# Tuning a minibinder against the RNA polymerase subunit RPABC3

The target is RPABC3 from Stramenopiles, a subunit shared by DNA-directed RNA polymerases I, II and III.

Target sequence: MATELFEDIFEVRQLNPDGKKFDKVTRVVCKGVSYELELTLDVNSEVYRLRQNEKFTLALVSTLDLEGKPDDGTFNQSGKPTLLDRYDYGMYGKVFQYDHEGGNMVAIYASFGGLLMCLRGEQRHLHMIHNDTRIYCLLRKQ

Starting binder, 63 residues: RWFFVQGPPLDLAEELDEAPEDGGLFVRVEEPVTLRTRLDDVDYEAELRPDGTATVRELPPRQ

Folding the sequences together gives this model.
């Protein structure tokens, strides 16, 4: 079971493309730096701010354990170091849709407590992400 | 110290027809921040502080 499901650097291309609908949520539309990927992501903008043209790393992982132990669905509050310590912002949620869009293109949708992600690109870059699985989304600025 | 805040921000929660799954937000705060969320149809307010302490209270029902 792979610990790291996906990682790339993204550049913010647009903020709130349809206007800001919720005061505490910012929707960002981004392009991948390493691969031709498109990311649309909701972030809690009260605690994490992304700006136009800013670059950040996004990682999707199946566990926060630094040694890769499979996740048991609980957050350990003992203060033990976790993968979160390497990032600035994290979300936990579920992949709820995996669409094949023709050719080798796929679109992956996840919800992190209601904050949405759509990650679109070639299947060969996204094949480790599986529908109906629980994942962590971890962000850090470049 | 990281906090886990389950559920959506309240203004987003008002637009959701269904309760979201058990997901949420991990946040480490450098200044006190107040976040509001909905969990199991109950609204909560949490003040998160940099020293790792928090104050959580249940908000009254909207109707």
């Amino acid at each position: 079971m792979a610990t790291e499901l996906f990682e790339d650097i993204f550049e913010v291309r647009q903020l709130n493309p349809d206007g800001k609908k919720f005061d505490k949520v910012t929707r960002v539309v981004c392009k991948g730096v390493s691969y031709e990927l498109e990311l649309t992501l909701d972030v809690n903008s009260e605690v994490y701010r992304l700006r136009q043209n800013e670059k950040f790393t996004l990682a999707l992982v199946s566990t926060l354990d630094l040694e890769g132990k499979p996740d048991d669905g609980t957050f350990n509050q003992s203060g033990k170091p976790t993968l979160l310590d390497r990032y600035d912002y994290g979300m936990y949620g579920k992949v709820f849709q995996y669409d094949h869009e023709g050719g080798n293109m796929v679109a992956i949708y996840a919800s992190f407590g209601g904050l949405l992600m759509c990650l679109r690109g070639e299947q060969r870059h996204l094949h480790m992400i599986h529908n109906d699985t629980r994942i962590y989304c971890l962000l850090r600025k470049q | 110290r990281w906090f886990f805040v389950q559920g959506p921000p309240l203004d987003l929660a008002e637009e959701l027809d269904e309760a979201p799954e058990d997901g949420g937000l991990f946040v480490r705060v450098e200044e006190p921040v107040t976040l509001r969320t909905r969990l199991d149809d109950v609204d909560y307010e949490a003040e998160l502080r940099p020293d790792g302490t928090a104050t959580v209270r249940e908000l009254p029902p909207r109707q």

The site centres on a target strand whose Gly90 and Tyr92 pair with the binder's second strand through backbone hydrogen bonds. Binder loops also reach target Phe22 and the turn at target Gly113 and Gly114.

Every structure and outcome here is computed, with a prediction rather than an assay deciding each verdict. Mutations are always in the binder, and each round starts from the best design so far. Only improvements carry forward.

## Round 1

Q: Can I order Pro8Tyr + Glu21Leu without worrying about losing binding?

A: No, binding is predicted to drop. In a binder loop, Glu21 hydrogen-bonds to target Ser111 and the backbone of target Gly113. Leucine's side chain cannot make these bonds, which may explain the loss. Loop position 8 only grazes target Gly113 before and after, but could share the blame.

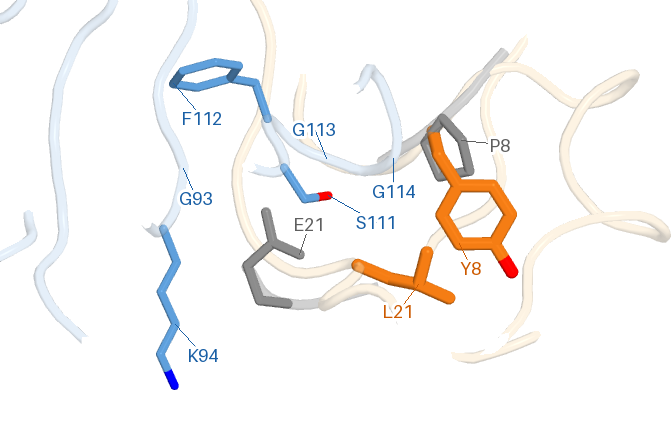
Glu21Leu and Pro8Tyr near target Ser111, Gly113 and Gly114, with old side chains gray, new ones orange and target residues blue. These views use one predicted model apiece and draw its polar contacts as dashes; the discussion ignores those that don't recur across predictions.

## Round 2

Q: How would you characterise the impact of Gly7Ser + Phe26Trp on the bound state?

A: The modelled bound state is strongly destabilised. Phe26, on the binder's second strand, sits in a largely hydrophobic pocket that includes target Phe75, Leu84 and Tyr136. The variant cannot be placed reliably, so its contacts are unknown. Tryptophan may be too large, or the loop may need Gly7's flexibility.

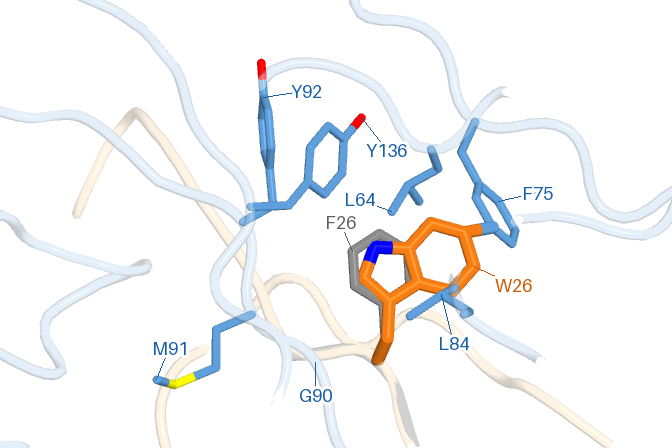
Phe26Trp among target Phe75, Leu84, Tyr92 and Tyr136.

## Round 3

Q: Which direction does affinity move with Pro8Leu + Gly23Trp?

A: Downward, by prediction. Trp23 rests against target Phe112 and Gly113, which glycine only brushes, while position 8 stays peripheral. Elsewhere, binder Phe4 loses target Tyr92 and binder Leu12 loses target Gly114. Accommodating a large ring in this loop may unsettle other contacts.

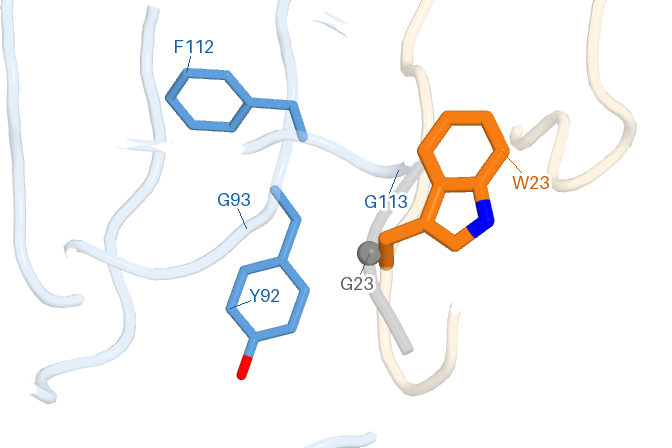
Gly23Trp beside target Phe112 and Gly113.

## Round 4

Q: Can the Ala19Val + Phe26Ile variant out-bind the best design so far?

A: Yes, it is predicted to, and both mutations carry forward. Ile26 touches less of the pocket but keeps target Phe75, Leu84 and Tyr136, plus the backbone bond to target Gly90. Binder Leu25 now reaches target Met91, and binder Val27 reaches target Tyr89. Beta-branched isoleucine favors strands and may seat this one better. Val19 has no steady contact, though it could help indirectly.

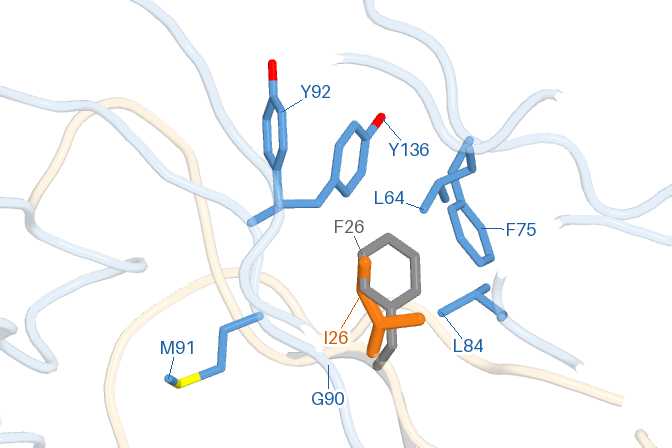
Phe26Ile among target Phe75, Leu84, Gly90 and Tyr136.

## Round 5

Q: Can I order Phe3Asn + Glu15Asp and expect to keep binding?

A: No, computed binding weakens. Position 3, on the first strand, stays marginal near target Phe75, and loop residue 15 still lies against target Phe22. The contacts do not explain this result.

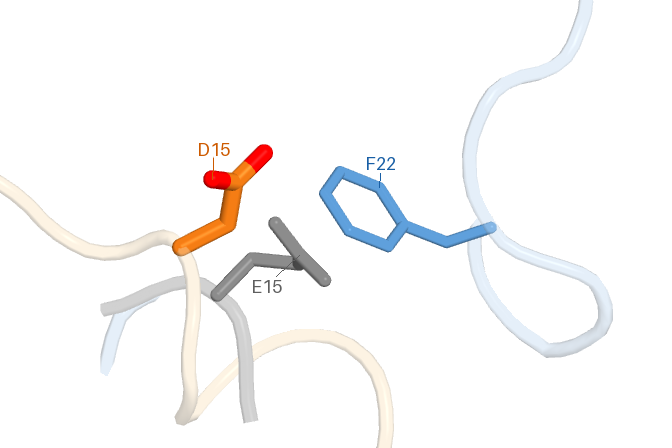
Glu15Asp beside target Phe22.

## Round 6

Q: What does Phe3Val + Leu12Ala do to the bound state?

A: It is predicted to be greatly destabilised. Binder loop residue Leu12 spans target Phe22 and Gly114, whereas alanine reaches only Phe22. Val3 remains marginal, but its neighbour Phe4 loses target Tyr92. Reduced hydrophobic packing is a plausible cause, and either mutation could contribute.

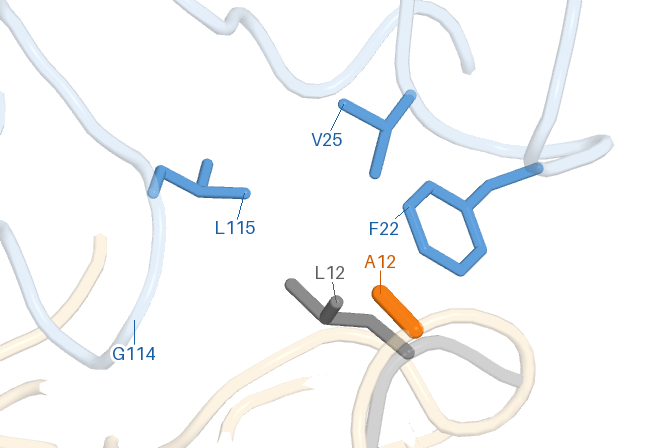
Leu12Ala near target Phe22, Val25 and Gly114.

## Round 7

Q: Which way does affinity go with Gly24Leu + Val33Met?

A: Predicted affinity goes down. Leu24 keeps the backbone bond to target Tyr92 and adds packing with that residue and target Phe75, while Met33 settles against target Val47. However, binder Phe4 loses target Tyr92 and binder Ile26 loses target Phe75. The new leucine seems to compete for surface the binder already uses.

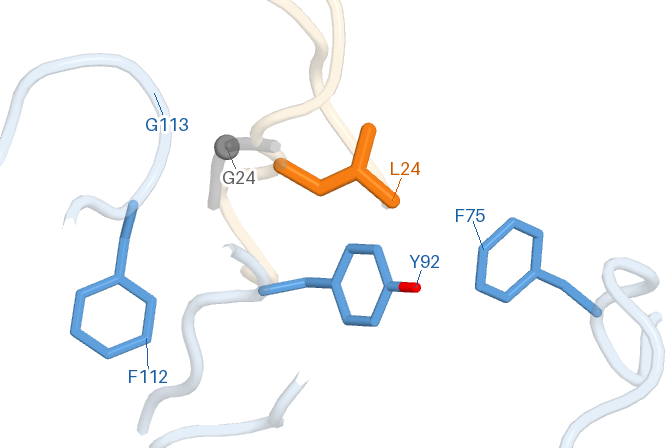
Gly24Leu beside target Phe75 and Tyr92.

## Round 8

Q: Can Leu12Ala + Glu15Pro out-bind the best design so far?

A: No, it falls short in the prediction. Ala12 again loses target Gly114, and Pro15 gives up glutamate's contact with target Phe22. Both variants carrying Ala12 fare poorly, suggesting that this position needs more bulk, although neither tests it alone.

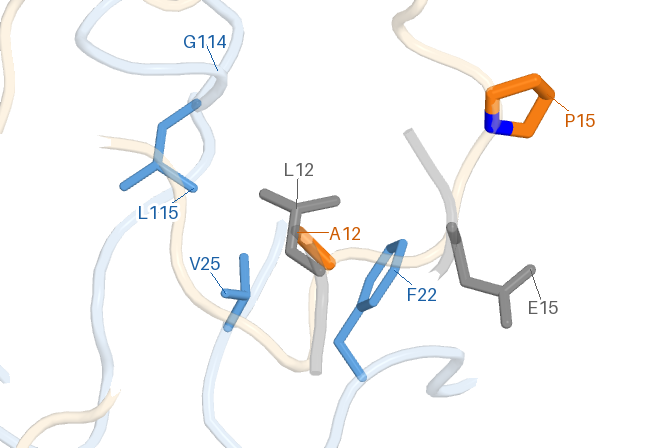
Leu12Ala and Glu15Pro near target Phe22 and Gly114.

## Round 9

Q: Is Trp2Ile + Ile26Leu safe to order if I want to preserve binding?

A: No, binding is expected to fall. Binder Trp2 spreads across target Phe75, Leu84, Tyr87 and Asp88, while the smaller isoleucine keeps only Leu84. Leu26 trades target Leu84 for Met91, and binder Val27 loses target Tyr89. Both the missing ring and the altered branching may matter.

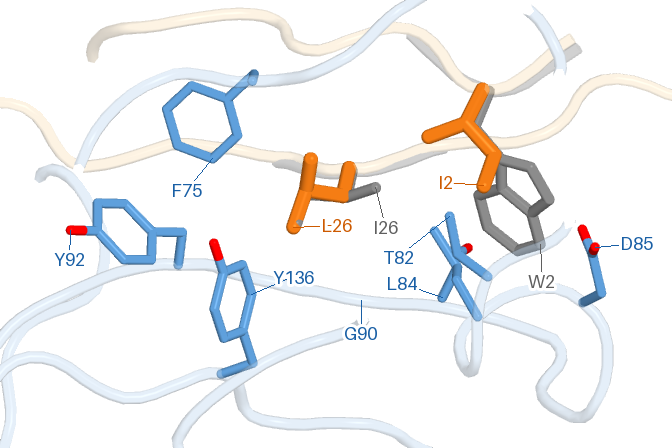
Ile26Leu and Trp2Ile around target Phe75, Leu84 and Tyr136.

## Round 10

Q: How does Phe4Tyr + Asp22Asn affect the bound state?

A: Its modelled stability is essentially unaltered. Tyr4 covers target Phe75 and Tyr92 as phenylalanine does. Neutral Asn22 replaces the salt bridge to target Arg134 with a hydrogen bond from its own backbone, so the negative charge appears dispensable.

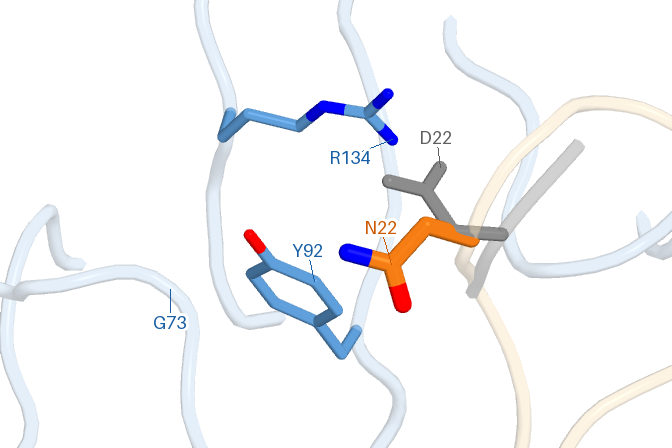
Asp22Asn near target Arg134 and Tyr92.

## Round 11

Q: Where does affinity move with Pro8Val + Glu21Leu?

A: Upward, by prediction, and both mutations are kept. Each new side chain only skims target Gly113, but binder Trp2, Leu12 and Val19 gain target Tyr89, Val25 and Phe96 respectively, while Leu12 loses target Gly114. Unlike in round 1, Glu21 has no steady contact to sacrifice. That difference, or valine rather than tyrosine at position 8, may explain the reversal.

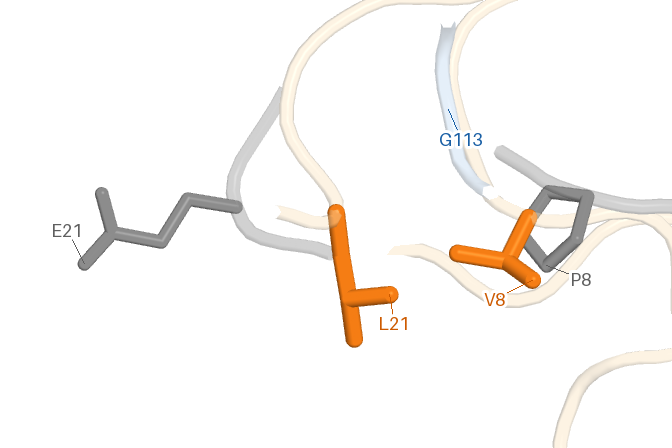
Pro8Val and Glu21Leu near target Gly113.

## Round 12

Q: Can Asp22Pro + Gly24Ala bind more tightly than the best design so far?

A: No, the prediction is a tie. Pro22 loses the salt bridge to target Arg134 and the backbone bond to target Gly113, but its backbone hydrogen-bonds to that arginine. Ala24 preserves the pairing with target Tyr92, so a methyl group seems tolerable here.

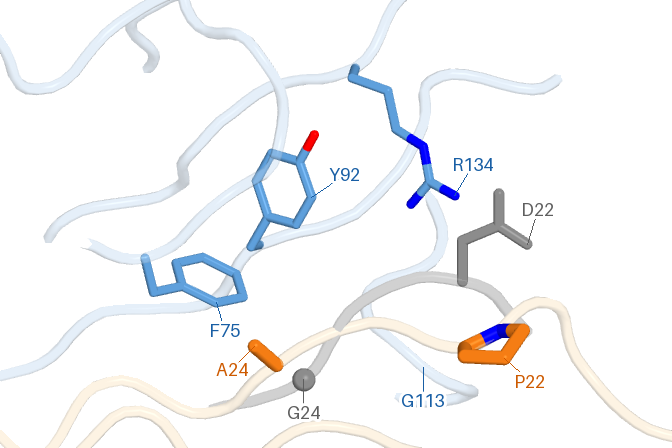
Asp22Pro and Gly24Ala near target Tyr92, Gly113 and Arg134.

## Round 13

Q: Can I order Val8Met + Leu25Phe without risking binding?

A: No, predicted binding drops sharply. On the second strand, binder Leu25 contacts target Asn44, Tyr89 and Met91. Phenylalanine loses the last of these, and binder Trp2 loses target Tyr89. The rigid ring may fit poorly, though Met8, still only grazing target Gly113, cannot be ruled out.

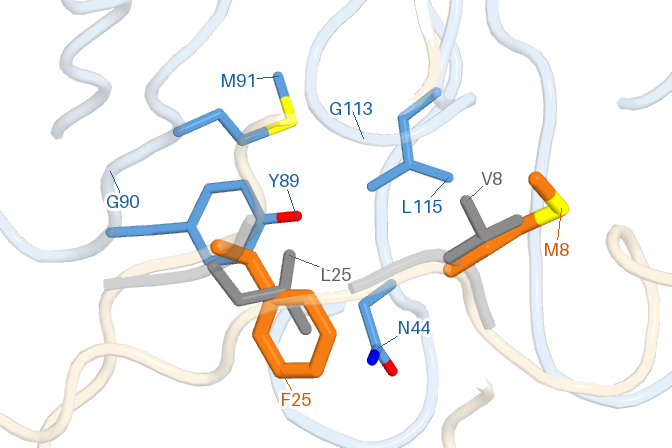
Leu25Phe and Val8Met with target Asn44, Tyr89, Met91 and Gly113.

## Round 14

Q: How would you describe the bound state after Leu21Arg + Leu25Lys?

A: Its computed stability is about the same. Arg21 stays peripheral, while Lys25 keeps target Asn44 and exchanges target Tyr89 and Met91 for Leu115. Since lysine also loses the methionine contact, shape or flexibility may explain round 13 better than that loss does.

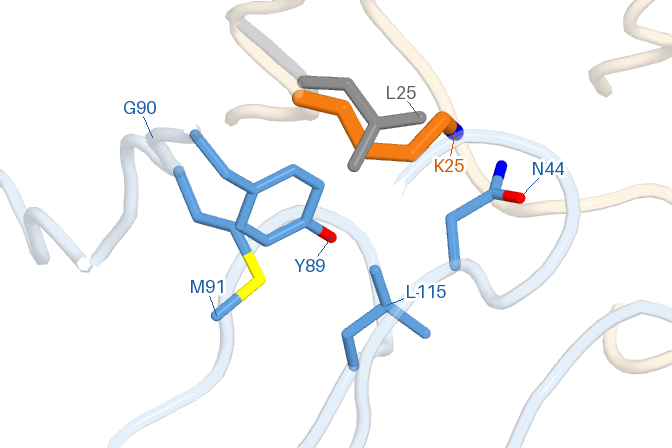
Leu25Lys among target Asn44, Tyr89, Met91 and Leu115.

## Round 15

Q: In which direction does Glu14Asp + Leu16Val shift affinity?

A: Modelled affinity rises, and both mutations carry forward. Position 14 has no steady target contact either way, and Val16 touches target Gly114 more lightly than leucine does. The contacts do not explain the gain, though shorter side chains may suit the loop's own shape.

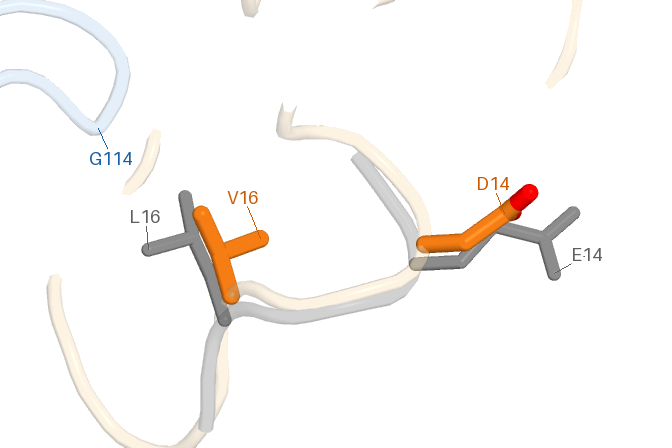
Leu16Val and Glu14Asp with target Gly114.

## Round 16

Q: Can the Gly7Asn + Ile26Leu variant out-bind the best design so far?

A: No, it is predicted to fall far short. Leu26 keeps the pocket contacts and adds target Met91, yet binder Val27 loses target Tyr89, as in round 9. Asn7 merely brushes target Gly113, as glycine does. Losing beta-branching at 26, backbone freedom at 7, or both could be responsible.

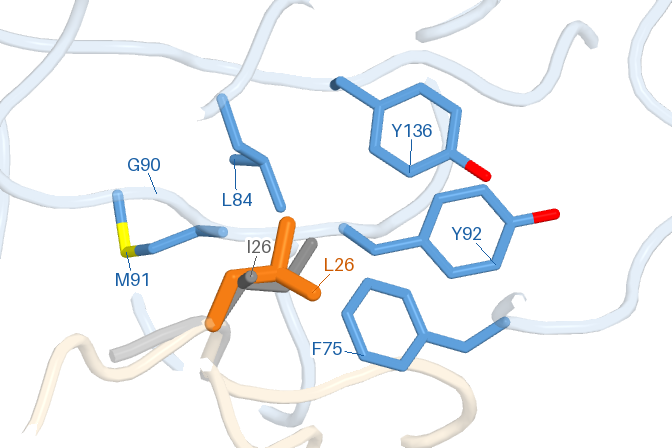
Ile26Leu among target Phe75, Leu84, Met91 and Tyr136.

## Round 17

Q: Can I order Leu12Tyr + Ala46Val without giving up binding?

A: Yes, predicted binding holds steady, though a tie is not carried forward. Tyr12 retains target Phe22, Val25 and Gly114, adds target Leu115, and hydrogen-bonds to the target's Gly114 backbone. Binder Asp11 loses target Phe22, perhaps offsetting these gains. Position 46, on the fourth strand, makes no lasting target contact.

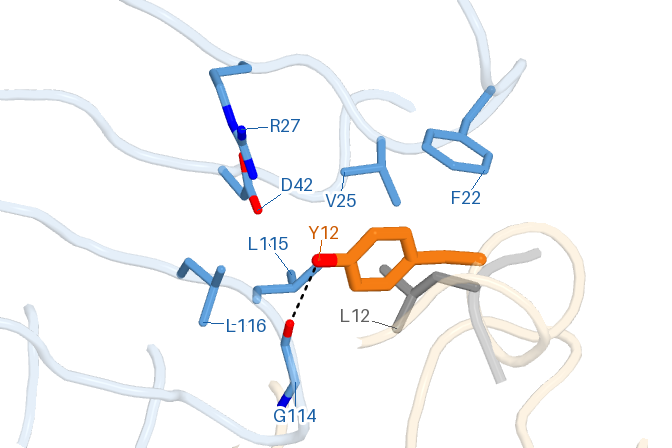
Leu12Tyr among target Phe22, Val25, Gly114 and Leu115.

## Round 18

Q: What is the impact of Gly24Asn + Val27Trp on the bound state?

A: The modelled complex is severely destabilised. Asn24 keeps the backbone bond to target Tyr92, and Trp27 still meets target Val47 and Tyr89. But binder Phe4 loses target Tyr92 and binder Ile26 loses target Phe75, echoing round 7. This suggests crowding at position 24, possibly compounded by the tryptophan.

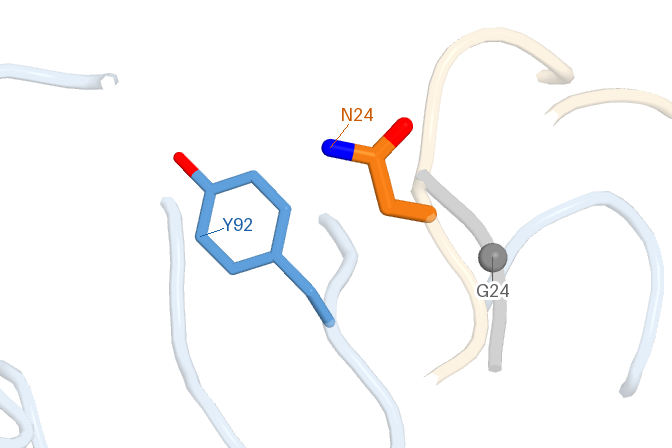
Gly24Asn beside target Tyr92.

## Round 19

Q: Which direction does affinity move with Val33Ile + Ala46Val?

A: Predicted affinity stays roughly put. On the third strand, Ile33 contacts target Glu46 in place of target Val47, while Val46 again makes no steady contact. This looks like an even trade at the edge of the interface.

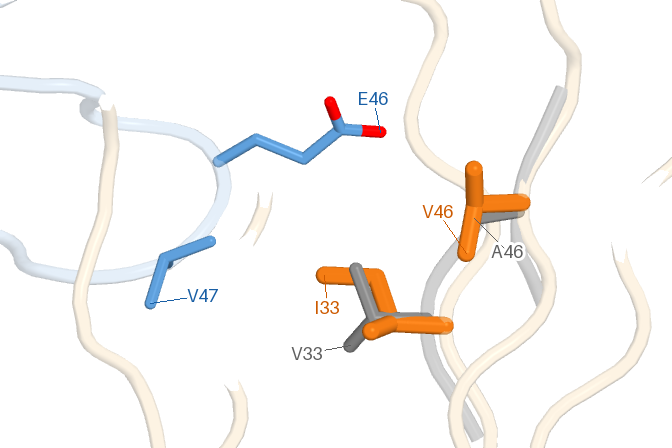
Val33Ile and Ala46Val with target Glu46 and Val47.

## The resulting design and its lessons

The overall best comes from round 15 and carries Pro8Val + Glu14Asp + Leu16Val + Ala19Val + Glu21Leu + Phe26Ile. It is predicted to bind far better than the starting binder, with a confidently modelled interface.

Final sequence: RWFFVQGVPLDLADEVDEVPLDGGLIVRVEEPVTLRTRLDDVDYEAELRPDGTATVRELPPRQ

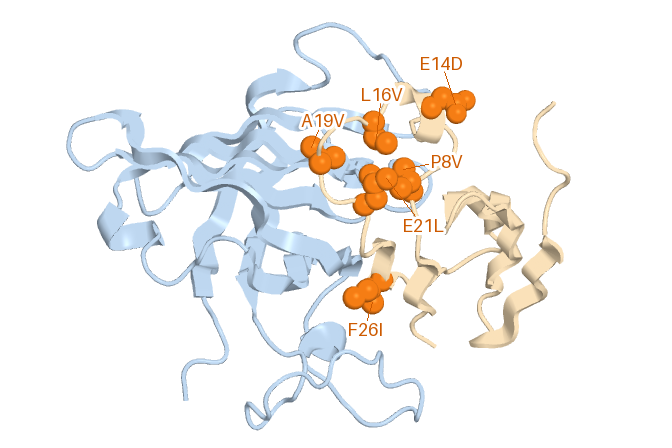
The whole final complex, with the target pale blue, the binder pale orange and side chains that differ from the start as orange spheres.

Because mutations come in pairs, preferences at single positions are inferences. The predictions favor a binder strand whose positions 24 and 26 pair with target Tyr92 and Gly90. Along it, they favor glycine or alanine at 24, leucine or flexible lysine at 25, isoleucine in the hydrophobic pocket at 26, and valine at 27.

Around that strand, they favor tryptophan at binder position 2 against target Leu84, an aromatic ring at 4 against target Phe75 and Tyr92, and leucine or tyrosine at 12 against target Phe22. Binder Asp11 hydrogen-bonds to the nearby target backbone, and binder Val19 and Pro20 cover target Phe96. The salt bridge to target Arg134 appears optional.

The predictions disfavor variants that enlarge binder position 24 beyond alanine, put large rings at 23 or 25 to 27, use leucine at 26, shrink 2 or 12, or replace Gly7. Above all, they favor compact side chains along the paired strand, which leave the neighbouring contacts in place.